Student: The target is a GNAT family acetyltransferase from Streptomyces: MVTEYGPARCPELGAIGMVLVAERHARRGIGRRLMRHVVTEMGPTPLTLHATPYGLPLYEELGFKVTGRAEMVRGHFTVGGPDPAVSTRPATAEDLTAILRLDEEVFGTDRTHILTRLPAFADQLRVAEENDRIIGYAAAWPNMDNHVVGPLIARDTQTAKALIASLAAHTDRPLRTDIDVRHEELLAWVKERGLKSVAFNAVMTYGISELPGDWTRRYAPLTVAAG

The starting binder is a nanobody: EVQLVESGGGLVEAGGSLRLSCVASGLTLEFFDMAWFRQVPGQEREFVSHITYNGRSTYYADSVKGRFTISRDNAKNAMYLQMNELKPDDTAVYYCAALLGSGSEIPDPDDAIFWGQGTQVTVSS

Backbone model:
């Protein structure tokens, strides 16, 4: 499965999913042939994926390069009050345009076709607000016994903390999220609040030297499969 | 074409010192935890030392604590092992390894994603 981003006729980025599941349960020969076909079909379109340790050598051989690292954390979040200066609330339909605009600015490409589906599958979609401007947003959606936090887009770490705490306050499920390891403060904070490290994945790219956009405001992907 | 290349091994008298280097090509070490393992012929690879991807934490096998120091220089894409007060029991082929891990202080050899080819360290009595 490849999720394409950018203009429909001229994709700017492809995120590869589903192959990671096949890699865990199938021989590398099948995964290699599938990945070669995906790379060929996408032509000049840059690609990204999250690689498990198991899959990473195959993707490296195919020309993918490691350009990042994500730490998967999971657990029952211990709710504490966020800083009162960062206001959060449920998103409304009127917020969608602002959410999409912020996301494109931070992610570096248009994700409208997938983000407009968030209200249909997410149990929560929340925004952080300052001076009537949206400065961050996050969703929580069910996956097995967890609520996955993703995407998490925020101006700064305090905004990211406020969004996570807000989502946690409205679910009894354990939270799970994949945080770029460069966000050391957020990682430490969620671990203090009961989340534990469960896995590490490499962020890999093909045809581009790094993911587009602004990683300092990109805290967690929608999913590891979608970016 | 990932390569991890160890260097700095050799023959040294007991009580001496050696500094091992591991330099990577085709891979940016910044995103990997790194470890040293060693192997005596006929035995399994034994953990020696581990350093986290950001260099903030280091871990050592009990047999080398206080004598060995692991370090890294991400700008040079390299990892090092300073070995002091060497003993004949330290004689082995030393391997560097790159891993993502699950946060374990002592990685298993199966956690390694890439291995170097090894460098021989021989400590004479």
């Amino acid at each position: 499965m490849v999720t394409e981003y950018g203009p429909a006729r001229c994709p700017e980025l492809g995120a590869i999913g589903m192959v990671l599941v096949a890699e865990r349960h199938a021989r590398r020969g099948i995964g290699r042939r599938l990945m070669r076909h995906v790379v060929t079909e996408m032509g000049p379109t840059p690609l990204t994926l999250h690689a498990t340790p198991y899959g990473l050598p195959l993707y490296e051989e195919l020309g993918f390069k490691v350009t990042g690292r994500a730490e998967m954390v999971r657990g029952h979040f211990t709710v504490g009050g966020p800083d009162p200066a960062v206001s959060t609330r449920p998103a409304t339909a009127e917020d969608l345009t602002a959410i999409l605009r912020l996301d494109e600015e931070v992610f570096g490409t248009d994700r409208t076709h997938i983000l407009t589906r968030l209200p249909a599958f997410a149990d929560q979609l929340r925004v952080a607000e300052e001076n009537d401007r949206i400065i961050g947003y996050a969703a929580a959606w069910p996956n097995m016994d967890n609520h996955v936090v993703g995407p998490l887009i925020a101006r700064d770490t305090q905004t990211a903390k406020a969004l996570i705490a807000s989502l946690a306050a409205h679910t009894d499920r354990p939270l799970r999220t994949d945080i770029d390891v460069r966000h050391e403060e957020l990682l430490a904070w969620v671990k203090e609040r009961g989340l534990k490290s469960v896995a590490f994945n490499a962020v890999m790219t093909y045809g581009i030297s790094e993911l587009p956009g602004d990683w300092t405001r990109r805290y967690a992907p929608l999913t590891v499969a979608a970016g | 074409e990932v390569q991890l290349v160890e260097s700095g091994g050799g023959l040294v008298e007991a009580g001496g010192s050696l500094r091992l280097s591991c330099v990577a090509s085709g891979l940016t070490l910044e995103f990997f935890d790194m470890a040293w393992f060693r192997q005596v012929p006929g035995q399994e690879r034994e953990f020696v030392s581990h350093i986290t991807y950001n260099g903030r934490s280091t871990y050592y096998a009990d047999s080398v604590k206080g004598r060995f120091t692991i370090s890294r220089d991400n700008a040079k894409n390299a990892m090092y092992l300073q070995m002091n007060e060497l003993k004949p029991d330290d004689t082995a082929v030393y391997y560097c390894a790159a891993l993502l891990g699950s946060g374990s202080e002592i990685p298993d050899p199966d956690d390694a994603i890439f291995w170097g080819q090894g460098t021989q360290v021989t400590v004479s009595s």

Where do they meet?

Tutor: The site spans target strands carrying V66 to R69 and S197 to A202, helical residues including P53, L56, P57 and E184, and loop residues V181 and R182. Numbering is sequential along each chain, with no antibody scheme. Every structure and binding outcome here is computed rather than measured.

Student: In CDR3, L100 rests against target P53 and F200 to A202, with a backbone hydrogen bond to R69, while binder G101 grazes target F200. Is L100T with G101E expected to enhance or reduce affinity?

Tutor: It is expected to reduce it greatly. No reliable pose emerges, so contacts cannot explain the loss, and neither substitution can be singled out.

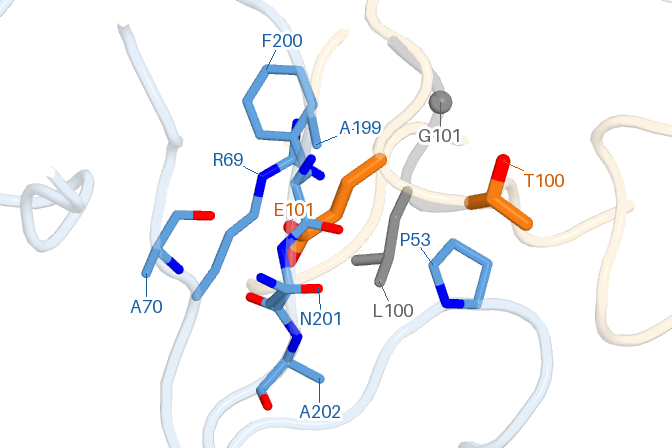
L100T and G101E overlaid on the earlier pose, with old side chains gray, new ones orange, and target residues including P53, R69 and F200 blue. Each close-up shows one of several predicted models, with close polar atoms joined by dashes; only those that persist from model to model count as bonds in the text.

Student: Binder I113 touches target P53, L56 and P57. With I113D, is predicted binding increased, decreased or unchanged?

Tutor: Sharply decreased. Aspartate keeps only L56. Elsewhere, binder F114 gains target E60, and binder Y53 loses its hydrogen bond to target V181. This nonpolar helical patch probably accommodates a charge poorly.

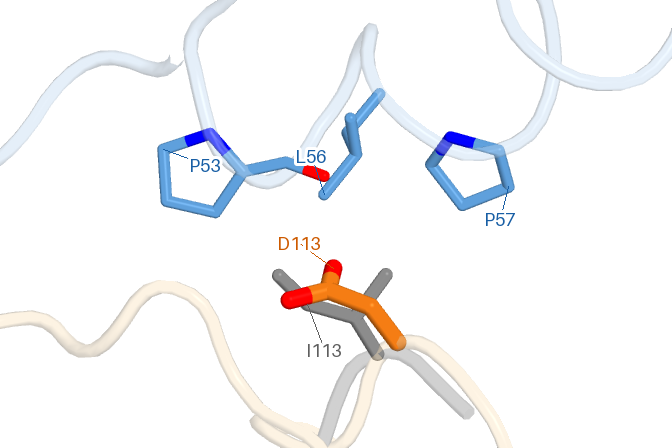
I113D beside target P53, L56 and P57.

Student: Binder L99 skims target R69, and binder F114 leans on target L56. What is the net effect of L99F with F114L?

Tutor: A large predicted loss in binding. The nanobody's placement becomes uncertain, leaving no contacts to interpret.

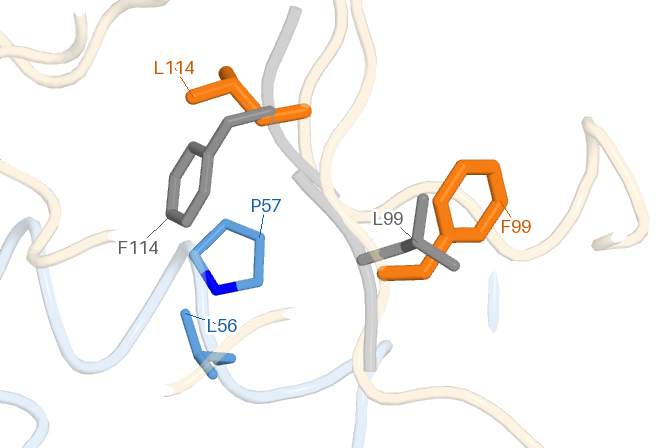
F114L and L99F with target L56 and P57.

Student: Binder G26 brushes target E60 and K65, and R56 in CDR2 forms a salt bridge with target E184. Should G26M with R56Y enhance or reduce affinity?

Tutor: It is expected to do neither, so the starting design remains the current lead. Methionine stays peripheral, while tyrosine lies against E184 and hydrogen-bonds to it, perhaps compensating for the salt bridge.

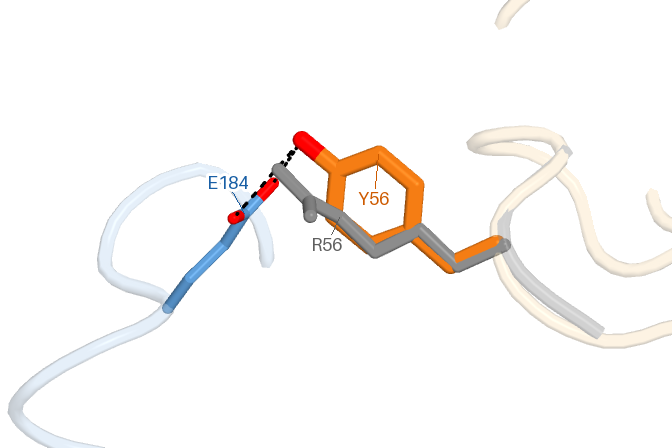
R56Y beside target E184.

Student: F31 in CDR1 covers target V66 to R69, with a backbone hydrogen bond to R69. How would you classify binding after F31I, paired with R56K at that salt bridge?

Tutor: Greatly decreased, in the prediction. Without a dependable pose the cause is unclear, although lysine does preserve the charge.

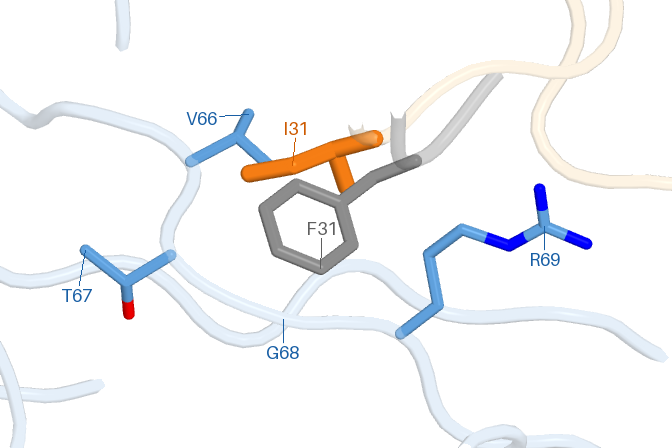
F31I beside target V66 to R69.

Student: What is the net effect of changing that same phenylalanine alone, with F31M?

Tutor: A net loss in modelled binding. Methionine keeps the backbone bond and target V66 and T67, but stops packing against G68 and R69, while binder F114 picks up target P57. A flat ring probably covers this strand better than a flexible chain.

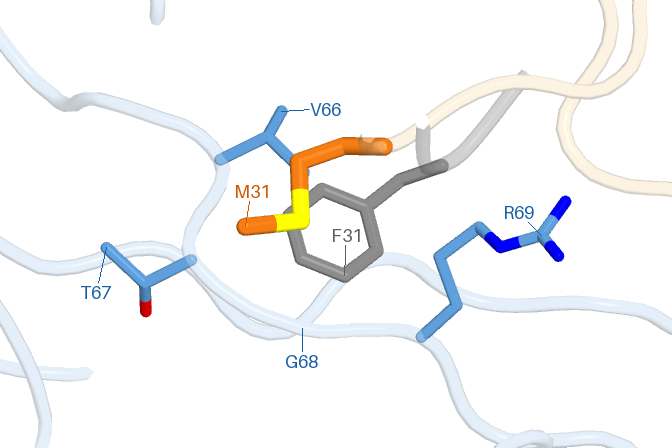
F31M beside target V66 to R69.

Student: Y53 in CDR2 contacts target R69 and V181 and hydrogen-bonds to the V181 backbone. Is Y53W expected to raise or lower affinity?

Tutor: To raise it, and this variant becomes the current lead. Tryptophan gives up the hydrogen bond but keeps both neighbours and adds target R182, which binder F31 now touches too. The broader ring seems to outweigh the lost bond.

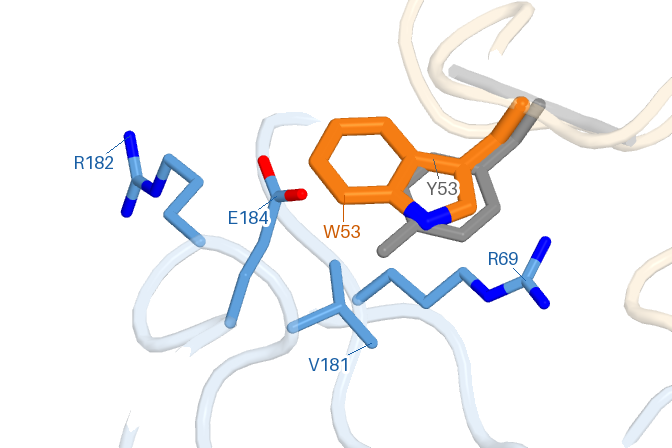
Y53W among target R69, V181, R182 and E184.

Student: In the current lead, F114 touches target L56 and P57, and binder L99 still skims target R69. Does L99H with F114S increase binding, decrease it or leave it unchanged?

Tutor: Predicted binding decreases. Histidine stays marginal, and serine makes no lasting contact. Binder L100 also loses target L56, and binder I113 loses target P57, suggesting that the phenylalanine helps seat CDR3.

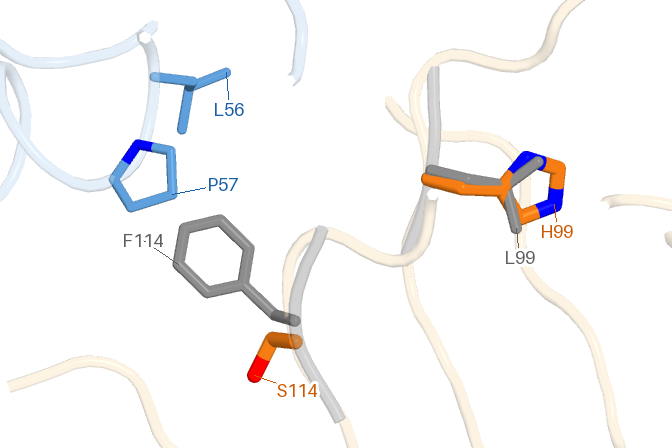
F114S and L99H with target L56 and P57.

Student: Binder S102 just reaches target F200. What is the net effect of S102V together with F114L at the helical patch?

Tutor: A large loss in computed binding. Valine only grazes F200, and leucine has no stable contact. Binder L100 gains packing against target R69, but the same two neighbouring contacts disappear. That again suggests a role for the ring at 114, though no variant isolates it.

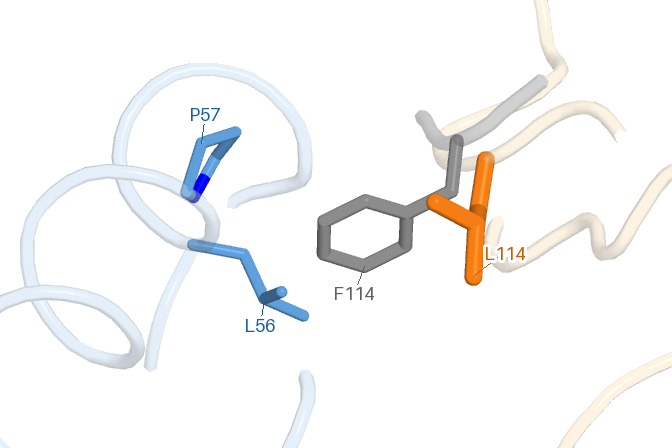
F114L with target L56 and P57.

Student: Binder W53 sits against target R69, V181 and R182, while binder R56 pairs with target E184. Is W53I with R56V expected to be enhancing or reducing?

Tutor: Strongly reducing, by the prediction. Isoleucine misses R182, valine cannot form the salt bridge, and binder F31 loses its backbone bond to target R69. These shorter side chains probably lack the reach.

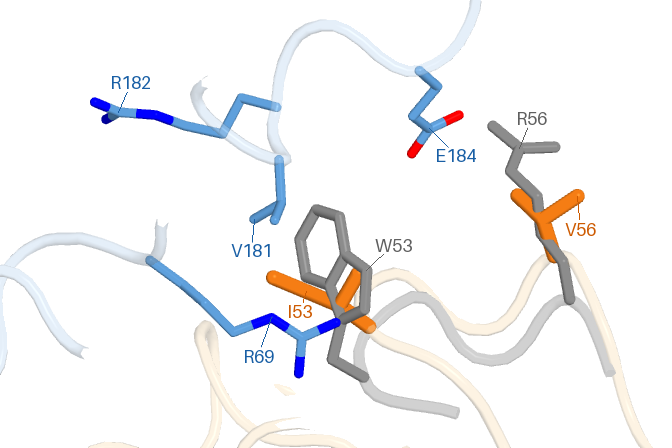
W53I and R56V with target R69, V181, R182 and E184.

Student: Binder F31 spans target V66 to R69 plus R182, whereas binder M34 has no consistent target contact. How would you classify binding with F31W and M34L?

Tutor: Increased, as modelled, and both join Y53W in the current lead. Tryptophan keeps the old contacts and adds target V181, while leucine stays off the target. A larger ring plausibly bridges strand and loop, but M34L may contribute indirectly.

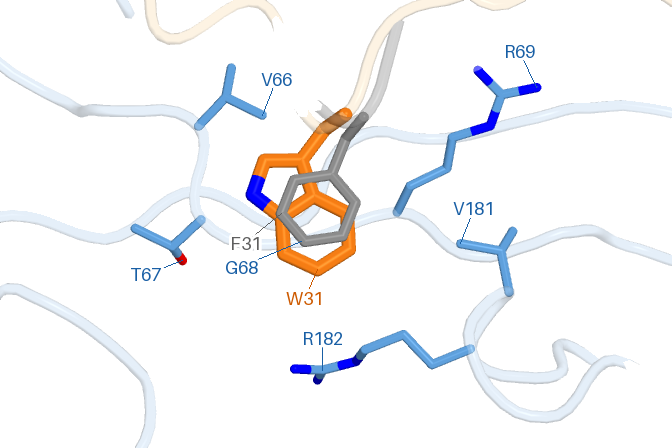
F31W beside target V66 to R69, V181 and R182.

Student: What is the net effect of binder L99I, where leucine lightly touches target R69?

Tutor: Essentially none is predicted, so the current lead keeps leucine. Isoleucine makes the same glancing contact, probably too minor for such a conservative substitution to matter.

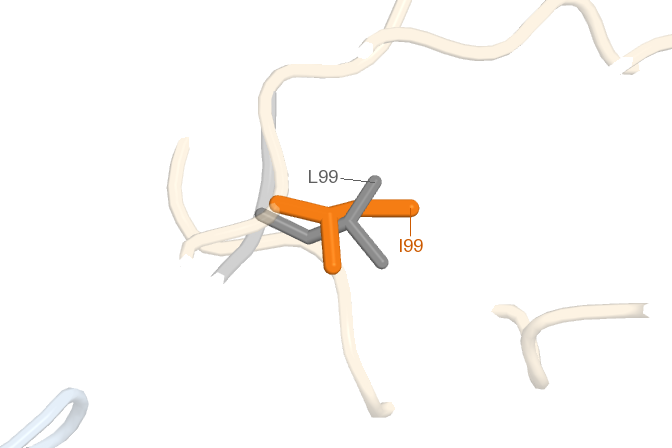
L99I in the binder.

Student: Binder E30 has no steady partner on the target, and binder G103 brushes target F200. Should E30R with G103L enhance or reduce affinity?

Tutor: It is expected to enhance it, and both enter the current lead. Leucine lies across target S197, V198 and F200, plausibly burying surface that glycine leaves open. Arginine sits near target R182, a like charge, so its contacts suggest no benefit, but the two effects cannot be separated.

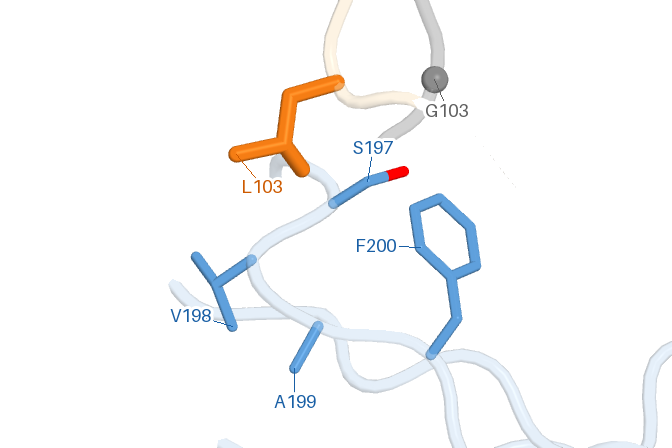
G103L beside target S197 to F200.

Student: Binder D33 makes a salt bridge with target R69. Is binding increased, decreased or unchanged by D33Y?

Tutor: It is predicted to decrease. Tyrosine rests against R69 without pairing its charge, the likely cost. Binder W31 also loses target V181, and binder R30 is no longer close to target R182.

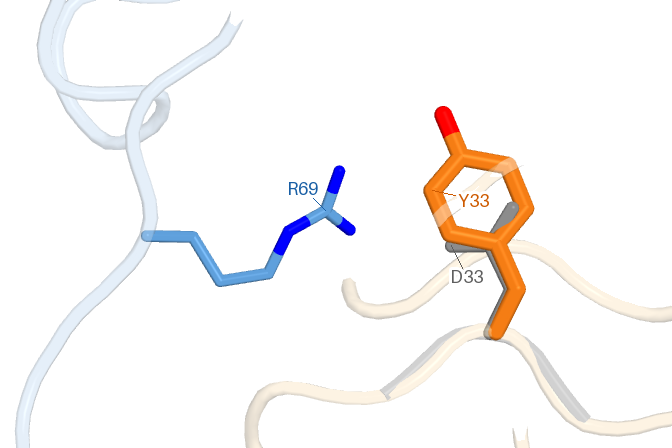
D33Y beside target R69.

Student: Binder L100 now nestles among target P53, L56 and F200 to A202, still bonded through its backbone to R69. What is the net effect of L100S?

Tutor: A large predicted loss. Serine retains only P53 and the backbone bond, so leucine's nonpolar bulk between helix and strand appears to be what matters.

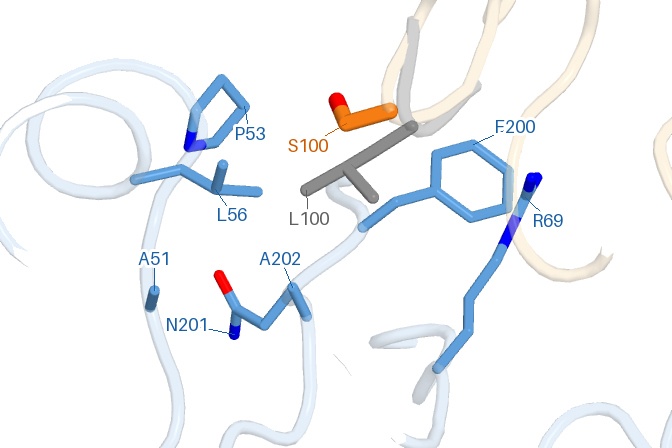
L100S among target P53, L56, R69 and F200 to A202.

Student: Which design is best overall?

Tutor: The one carrying E30R, F31W, M34L, Y53W and G103L, predicted to bind far better than the start, with a confidently modelled interface: EVQLVESGGGLVEAGGSLRLSCVASGLTLRWFDLAWFRQVPGQEREFVSHITWNGRSTYYADSVKGRFTISRDNAKNAMYLQMNELKPDDTAVYYCAALLGSLSEIPDPDDAIFWGQGTQVTVSS

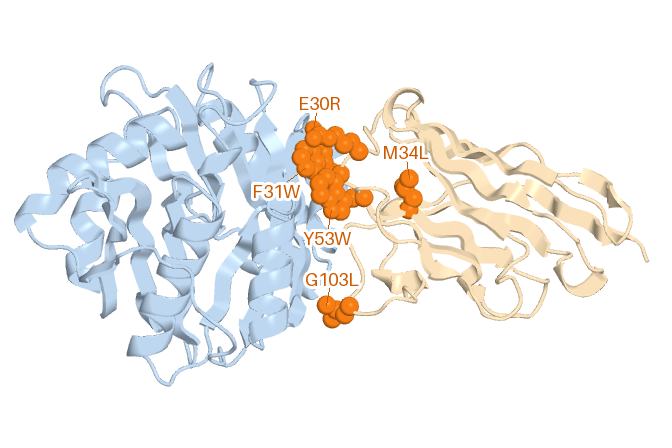
The final complex, with the target pale blue, the binder pale orange and side chains that differ from the start as orange spheres.

Student: What does this target want from a binder?

Tutor: The predictions favor large aromatics at binder positions 31 and 53, covering the target's R69 strand and the V181 and R182 loop. They favor an acid at binder 33 opposite target R69, and at binder 56 a side chain able to bond with target E184. In CDR3, they favor nonpolar bulk at L100 and I113, and probably at L103 and F114, where the evidence comes from paired substitutions. They argue against shrinking these side chains, giving up the rings, breaking the salt bridge to target R69, or putting an acid against the target's P53, L56 and P57 patch.